# Designing a minibinder against secondary thiamine-phosphate synthase enzyme

The target is secondary thiamine-phosphate synthase enzyme, or possibly one domain of it.

Target sequence: MITNSQNIYQQAIRLGTSGKTLQNITSAVQNAVQKSGIQTGMCTLFLRHSSASLIIQENADPDVLKDLERFFAKLVPENGRDYIHADEGPDDMPAHIRTVLTSTSENIPIAQGRLVLGTWQGIYVWEHRDRGRTREVVVHIAGN

Starting binder sequence: QSFLEKFQSLIPELQQAKKTNDYELLYVVAHKMNDLKDAIEAVIRAIENGDEDFAAGFDDGISLETAKKLQKILTALVRIIKKILRKYDKDDQ

In silico complex, binder last:
Amino acid sequence: MITNSQNIYQQAIRLGTSGKTLQNITSAVQNAVQKSGIQTGMCTLFLRHSSASLIIQENADPDVLKDLERFFAKLVPENGRDYIHADEGPDDMPAHIRTVLTSTSENIPIAQGRLVLGTWQGIYVWEHRDRGRTREVVVHIAGN
Amino acid sequence: QSFLEKFQSLIPELQQAKKTNDYELLYVVAHKMNDLKDAIEAVIRAIENGDEDFAAGFDDGISLETAKKLQKILTALVRIIKKILRKYDKDDQ
């Protein structure tokens, strides 16, 4: 009988966001990798929302994140739009559009019990609504 | 080891890397500083928002004020190290 040659560890991370912010969750994901005991494998992150994003971005200069938010605010304005979906406030449909233009999942290899992120890479939850929400990221880790 | 002790242990490594122009050691120091910065950001988040998932695995007793000061110092140092290292990584960036 062949048994599963990989171990699987899964947990949820729940965070309270602030409006229009990118929040660094790298340490929380790395802690999940440590709890898993997995030395070599894959970490899949899945953001269980349609109005926020999950991205990997530079962690060295905070101005990169500020410029990203400024860019997207211009790209997807909240005023002067004729959206069919309008009943949930002026920031709702723009948040959905931002999510379509970005990502809600990430795959990061694990080596030597650590995420193989480059020196300048962090993992961020990007809140697209004007006010903070509770957001949930599923961390799925498989390997040996 | 506390956040401050971990930070203090990195200073000799940074000084050694600068003294010997050891750019591989600078990468190692930058990585360690970013790991420490990420951990401190988790502590700040736990204190300000009560988010226990981000606080998992820390019990440092660091004040919010001190954590924020250390975060700023680490951010500045990582930015400087990155500028130095760019000179030696230009063909693949």
């Amino acid at each position: 009988m062949i048994t599963n040659s990989q171990n699987i560890y899964q947990q949820a991370i729940r965070l309270g966001t602030s409006g229009k912010t990118l929040q660094n969750i790298t340490s929380a994901v790395q802690n999940a990798v440590q709890k898993s005991g997995i030395q070599t494998g894959m970490c899949t992150l899945f953001l269980r929302h349609s109005s926020a994003s999950l991205i990997i971005q530079e962690n060295a200069d905070p101005d990169v994140l500020k410029d990203l938010e400024r860019f997207f605010a211009k790209l997807v304005p909240e005023n002067g739009r004729d959206y069919i979906h309008a009943d949930e406030g002026p920031d709702d449909m723009p948040a959905h559009i931002r999510t379509v233009l970005t990502s809600t999942s990430e795959n990061i290899p694990i080596a030597q019990g650590r995420l193989v992120l480059g020196t300048w890479q962090g993992i961020y939850v990007w809140e697209h609504r004007d006010r903070g929400r509770t957001r949930e990221v599923v961390v799925h880790i498989a390997g040996n | 080891q506390s956040f401050l002790e971990k930070f203090q242990s990195l200073i000799p490594e940074l000084q050694q890397a600068k003294k010997t122009n050891d750019y591989e050691l600078l990468y190692v120091v930058a990585h360690k500083m970013n790991d420490l910065k990420d951990a401190i950001e988790a502590v700040i988040r736990a204190i300000e928002n009560g988010d226990e998932d981000f606080a998992a695995g820390f019990d440092d007793g660091i004040s919010l004020e001190t954590a924020k000061k250390l975060q700023k110092i680490l951010t500045a140092l990582v930015r400087i190290i990155k500028k130095i290292l760019r000179k030696y990584d230009k063909d693949d960036q």

All structures and effects described here are computed rather than measured, and real binding may differ.

## Trial 1: N34M

Problem: Could you tell me whether N34M, in the binder's second helix, improves its affinity for the target?

Solution: Yes, predicted affinity improves. N34 hydrogen-bonds to the target's N59 and to the backbone of T119. Methionine gives up those bonds and instead packs against the target's N59, A60 and W120. Nearby, binder D38 gains a hydrogen bond to N59, while binder V78 loses touch with W120. A flexible, nonpolar side chain probably suits the surface around the tryptophan better than a small amide does. M34 enters the working design.

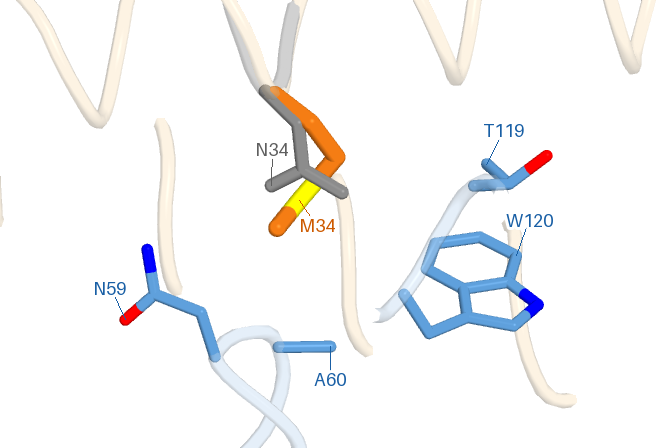
N34M beside target N59, A60, T119 and W120, with the old side chain in gray, the new one in orange and the target's residues in blue. These views use one predicted model apiece and draw its polar contacts as dashes; a bond that most other predictions lack is treated as absent in the text.

## Trial 2: R45H

Problem: How would R45H, farther along the same helix, change the interaction with the target?

Solution: It is predicted to strengthen it. Histidine does what arginine does here, hydrogen-bonding to the target's G16 backbone and to Q23, and packing against Q23. Elsewhere, the backbone of binder A56 loses a hydrogen bond to target N31. The contacts do not explain the gain, though a shorter side chain may pay less for being held still. H45 is carried forward.

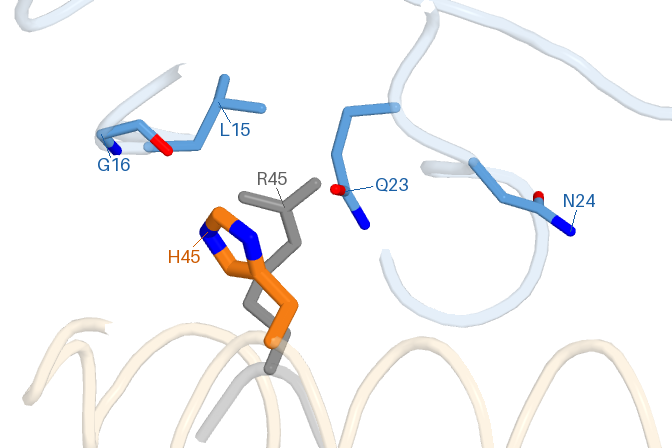
R45H with target L15, G16, Q23 and N24.

## Trial 3: A42L and G57M

Problem: Would A42L in the second helix, together with G57M in the third, make the binder better?

Solution: Probably, yes, according to the prediction. A42 only grazes the target's S27, and G57 has no lasting contact. L42 now packs against target S27 and A28, and M57 against A28 and N31. Binder D38 and H45 add packing on target N24 and L15, respectively, while binder D51 loses a hydrogen bond to the G16 backbone and F54 leaves I25.

The larger side chains plausibly fill space along this target helix, but neither substitution can take the credit alone. Both join the working design.

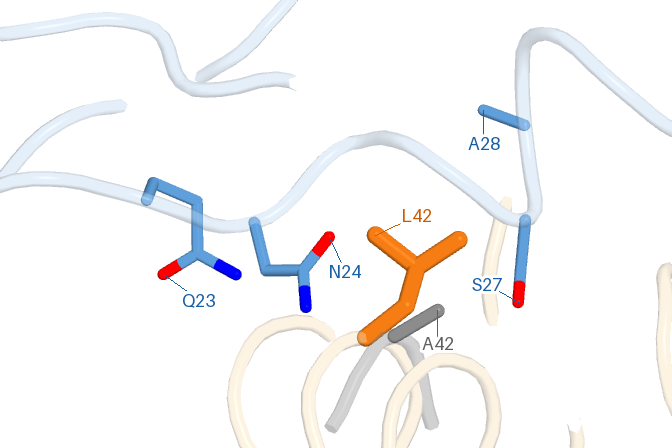
A42L with target Q23, N24, S27 and A28.

## Trial 4: D38N

Problem: Say whether D38N, in the second helix, hurts or helps binding to the target.

Solution: Neither, as modelled. Like aspartate, asparagine hydrogen-bonds to the target's N24 and N59 and packs against T26, although it no longer packs on N24. Binder K37 gains a hydrogen bond to N59, and H45 slips off target L15. These partners are uncharged, so hydrogen bonding seems to matter more than the negative charge. The working design keeps D38.

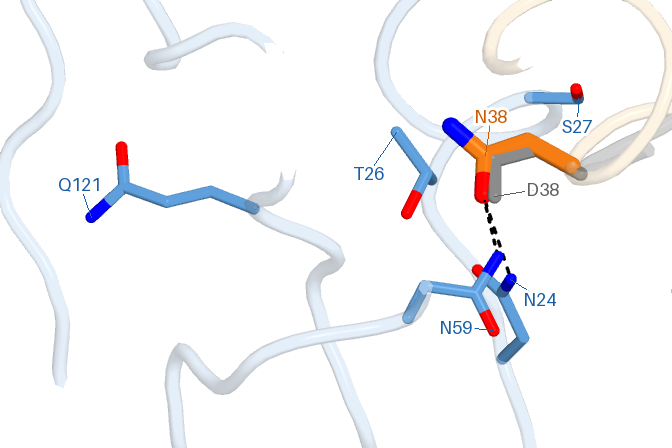
D38N amid target N24, T26, S27, N59 and Q121.

## Trial 5: I11L

Problem: Would I11L, in the first helix, hurt the binder's grip on the target?

Solution: No, binding is expected to hold steady. Neither isoleucine nor leucine makes a lasting contact with the target here, and exchanging such similar hydrophobic residues probably leaves the binder's fold undisturbed. I11 stays.

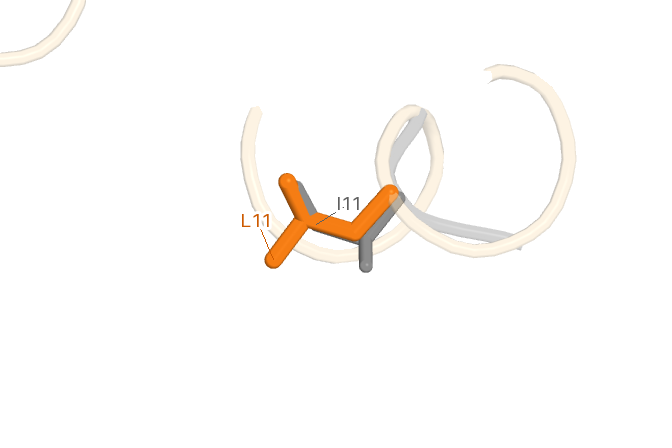
I11L, with no target residue near enough to be drawn.

## Trial 6: E41D

Problem: What is E41D, in the second helix, likely to do to binding?

Solution: Likely nothing, the prediction says. Aspartate is shorter than glutamate but still hydrogen-bonds to the target's N24. It also packs against N24, while binder D38 stops doing so. Either acid apparently reaches this partner well enough, and E41 remains.

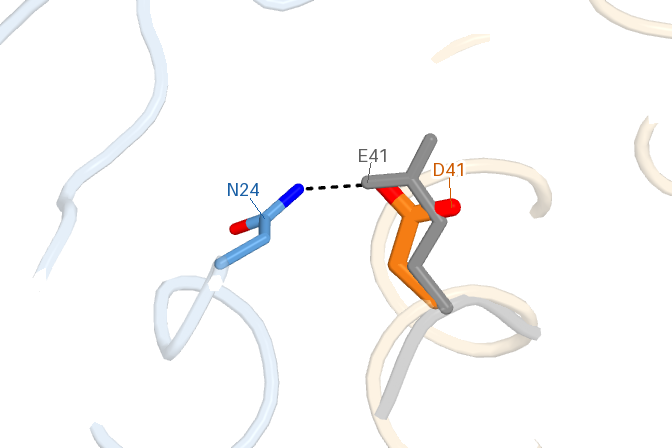
E41D next to target N24.

## Trial 7: L42S

Problem: Can you tell me whether L42S improves the binder's affinity for the target?

Solution: No, computed affinity is steady. Serine trades leucine's packing on target S27 and A28 for a hydrogen bond to the N24 backbone. Binder N49 gains hydrogen bonds to target S18 and the G16 backbone, and binder D51 also bonds to that backbone. Meanwhile, binder H45 loses its contacts with L15 and G16, and M57 leaves N31.

The new polar contacts may offset the losses, which suggests that bulk at position 42 is not essential. The working design retains L42.

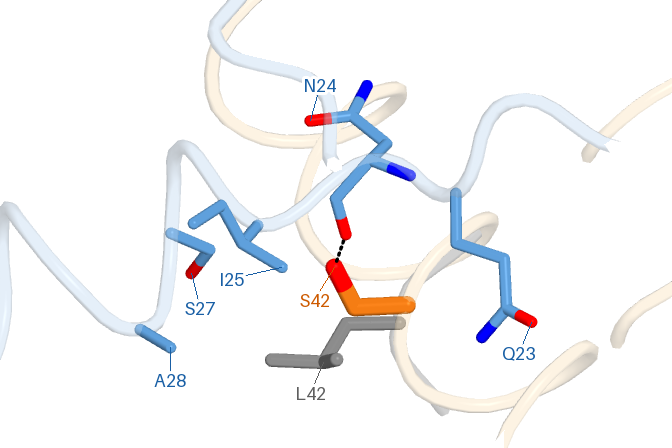
L42S with target Q23, N24, I25, S27 and A28.

## Trial 8: K37Q

Problem: How would K37Q, in the second helix, change the interaction with the target?

Solution: It is predicted to weaken it greatly. K37 donates a hydrogen bond to the backbone of N59, in a target loop. Glutamine merely brushes N59 and A60, and renewed packing of binder V78 on target W120 does not compensate. Lysine's reach and charged amino group probably suit the backbone carbonyl in a way that a shorter, neutral amide cannot. K37 stays.

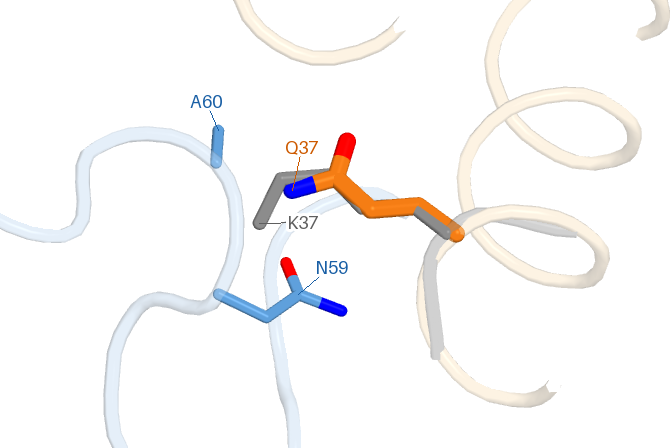
K37Q near target N59 and A60.

## Trial 9: H45N

Problem: Would H45N make the binder better?

Solution: Probably not; predicted binding looks unchanged. Asparagine preserves the hydrogen bonds to target Q23 and the G16 backbone but lacks histidine's packing on L15 and Q23. Binder N49 picks up contacts with target G16 and S18, while M57 loses A28. Since both histidine and asparagine serve, and arginine does less well, this site may prefer a compact hydrogen-bonding group. H45 is kept.

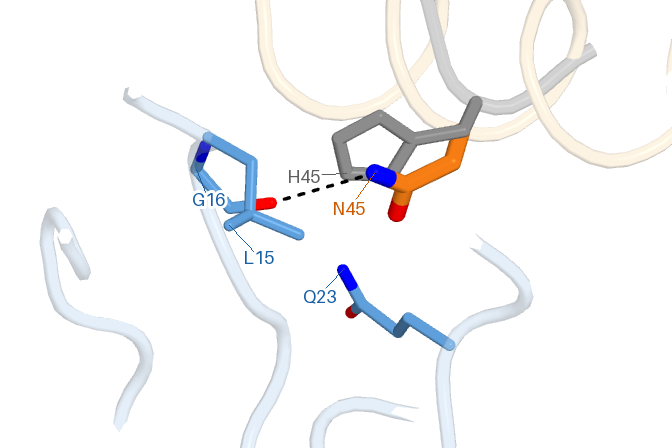
H45N with target L15, G16 and Q23.

## Trial 10: K37S

Problem: Say whether K37S hurts or helps binding to the target.

Solution: It hurts badly in the prediction. The variant cannot be placed reliably on the target, so its contacts are unknown. Serine is presumably too short to reproduce lysine's hydrogen bond to the target's N59 backbone. Together with the glutamine result, this suggests that polarity alone is not enough at position 37. The lysine remains.

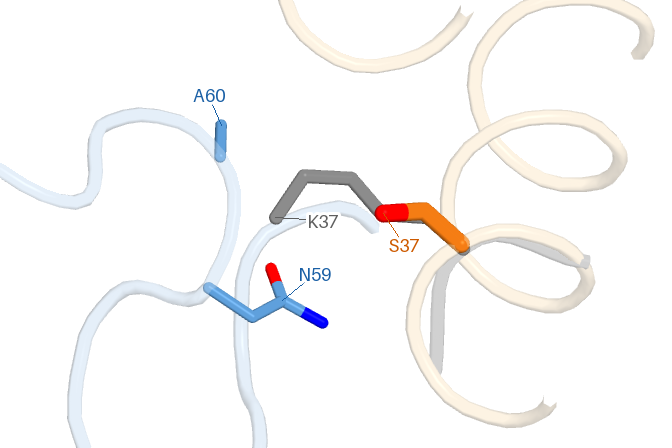
K37S laid onto the earlier design's pose, with target N59 and A60.

## Trial 11: E41Q and K82Y

Problem: Would E41Q, combined with K82Y in the fourth helix, hurt the binder's grip on the target?

Solution: Yes, modelled binding weakens sharply, and no trustworthy bound arrangement emerges. In the working design, E41 hydrogen-bonds to target N24, while K82 forms a salt bridge with target E58 and packs against W120. Glutamine could in principle keep a hydrogen bond, whereas tyrosine cannot supply the positive charge. That makes K82Y a reasonable suspect, but this trial cannot separate the two substitutions. Neither is adopted.

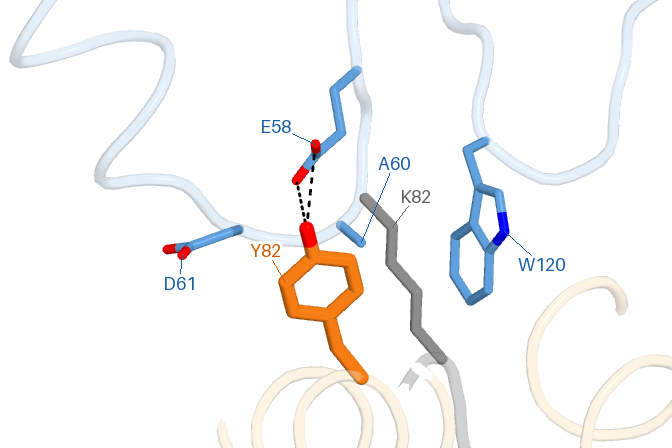
K82Y with target E58, A60, D61 and W120.

## Trial 12: L42I and L85F

Problem: What is L42I, paired with L85F in the fourth helix, likely to do to binding?

Solution: Likely diminish it, by the prediction. I42 keeps leucine's packing on target S27 and A28 and adds I25, while F85 packs on target W120 just as L85 does. Binder H45 loses its contact with target L15, but that also happens in trials with steady outcomes. The contacts offer no clear explanation, and either substitution could be responsible. Both leucines stay.

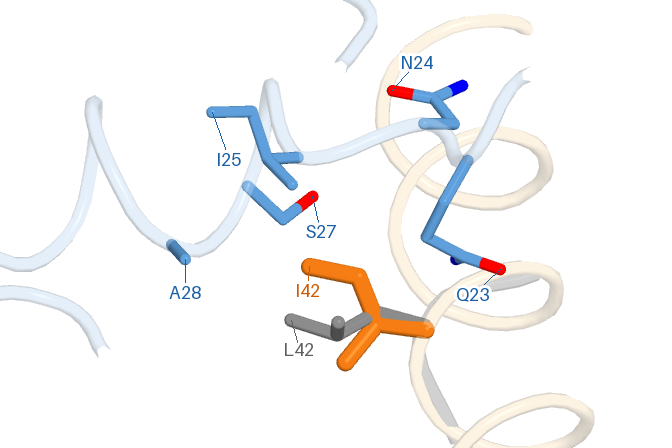
L42I with target Q23, N24, I25, S27 and A28.

## Trial 13: E41Y

Problem: Could you tell me whether E41Y improves the binder's affinity for the target?

Solution: No, predicted affinity drops steeply, leaving the variant without a dependable position on the target. Glutamate and aspartate both hydrogen-bond to target N24 from here. A large aromatic ring may not fit that space, or the missing carboxylate may be what matters. The working design keeps E41.

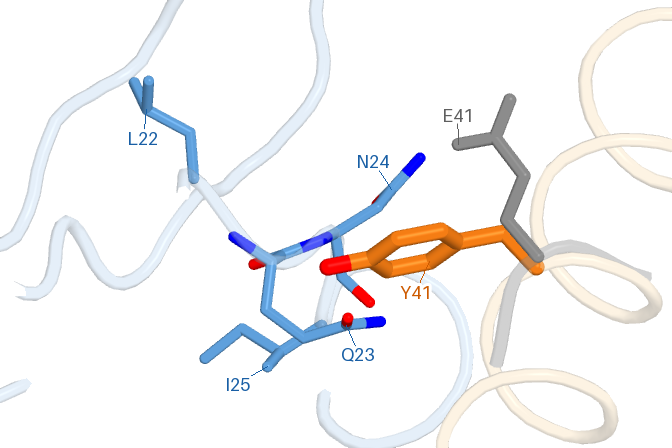
E41Y laid onto the earlier design's pose, with target L22, Q23, N24 and I25.

## Trial 14: K82V

Problem: How would K82V change the interaction with the target?

Solution: It is expected to weaken it. Valine still packs against the target's W120, but the salt bridge to E58 is gone. Lysine appears to do double duty, laying its hydrocarbon stem against the tryptophan while its charged tip meets the glutamate. Valine can do only the first job, so K82 stays.

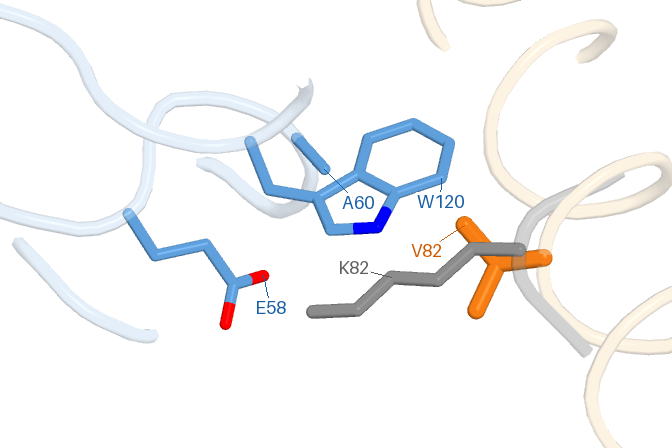
K82V with target E58, A60 and W120.

## Trial 15: F54M

Problem: Would F54M, in the third helix, make the binder better?

Solution: Probably not; it looks unchanged in the prediction. F54 packs against I13 and L15 on a target strand, whereas methionine only skims I13, R14 and L15. The looser contact carries no evident cost, so this hydrophobic patch may not require an aromatic ring. F54 is retained.

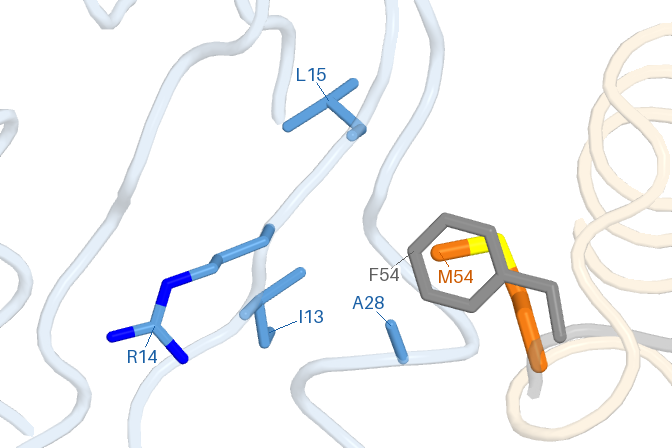
F54M with target I13, R14, L15 and A28.

## Trial 16: D51N

Problem: Say whether D51N, in the loop between the second and third helices, hurts or helps binding to the target.

Solution: It helps, as modelled. D51 makes only glancing contact with the target's R14, whereas N51 hydrogen-bonds to that residue's backbone. Binder F54 also regains packing on target A28. Unlike a charged aspartate, asparagine can donate a hydrogen bond, which may let it engage an exposed carbonyl on the strand. N51 joins the working design.

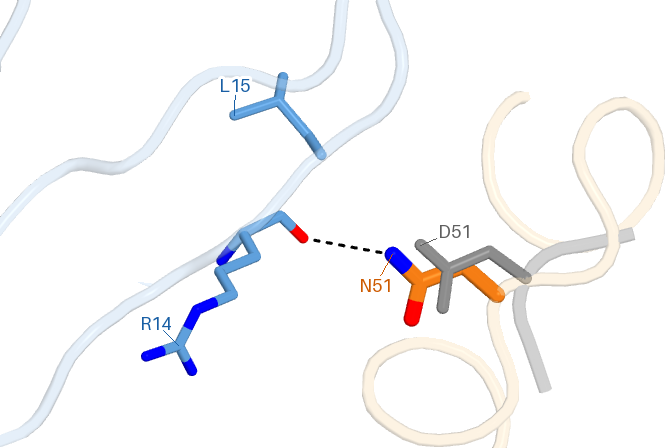
D51N beside target R14 and L15.

## The resulting design

The best design overall carries N34M, A42L, R45H, D51N and G57M. It is predicted to bind far better than the starting binder, and its interface is modelled with confidence.

Final binder sequence: QSFLEKFQSLIPELQQAKKTNDYELLYVVAHKMMDLKDAIELVIHAIENGNEDFAAMFDDGISLETAKKLQKILTALVRIIKKILRKYDKDDQ

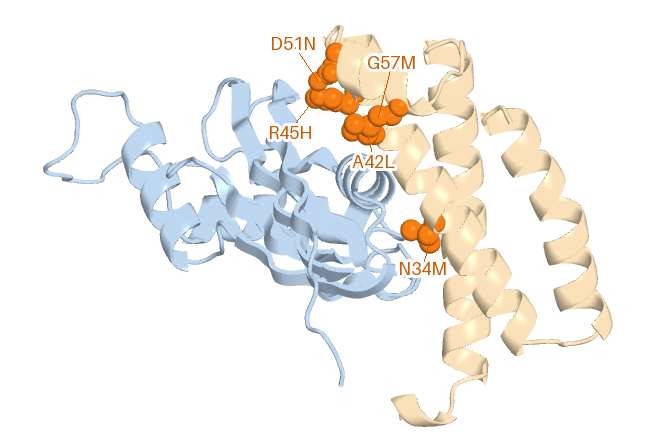
The whole final complex, with the target in pale blue, the binder in pale orange and the side chains that differ from the start as orange spheres.

## What this target wants from a binder

Around the target's E58, N59, A60 and W120, the predictions favor nonpolar packing flanked by long, positive side chains. Binder M34 supplies packing, K37 reaches the N59 backbone, and K82 pairs with E58 while resting on W120. Binder A30 and L85 also cover W120, and salt bridges link binder D35 to target R114 and binder R79 to target D61 and D63, although none of these binder positions is varied alone.

Near target N24, the predictions favor modestly sized hydrogen-bonding residues: aspartate or asparagine at binder position 38, and either acid at 41. Along the target stretch from R14 to G16, they favor asparagine at 51 and histidine or asparagine at 45, with phenylalanine or methionine at 54. L42 and M57 are favored as a pair against the helix bearing target A28, though serine does about as well at 42.

The changes to avoid, by these predictions, are shorter, neutral residues in place of K37, tyrosine at 41 and valine at 82, along with the combinations E41Q with K82Y and L42I with L85F.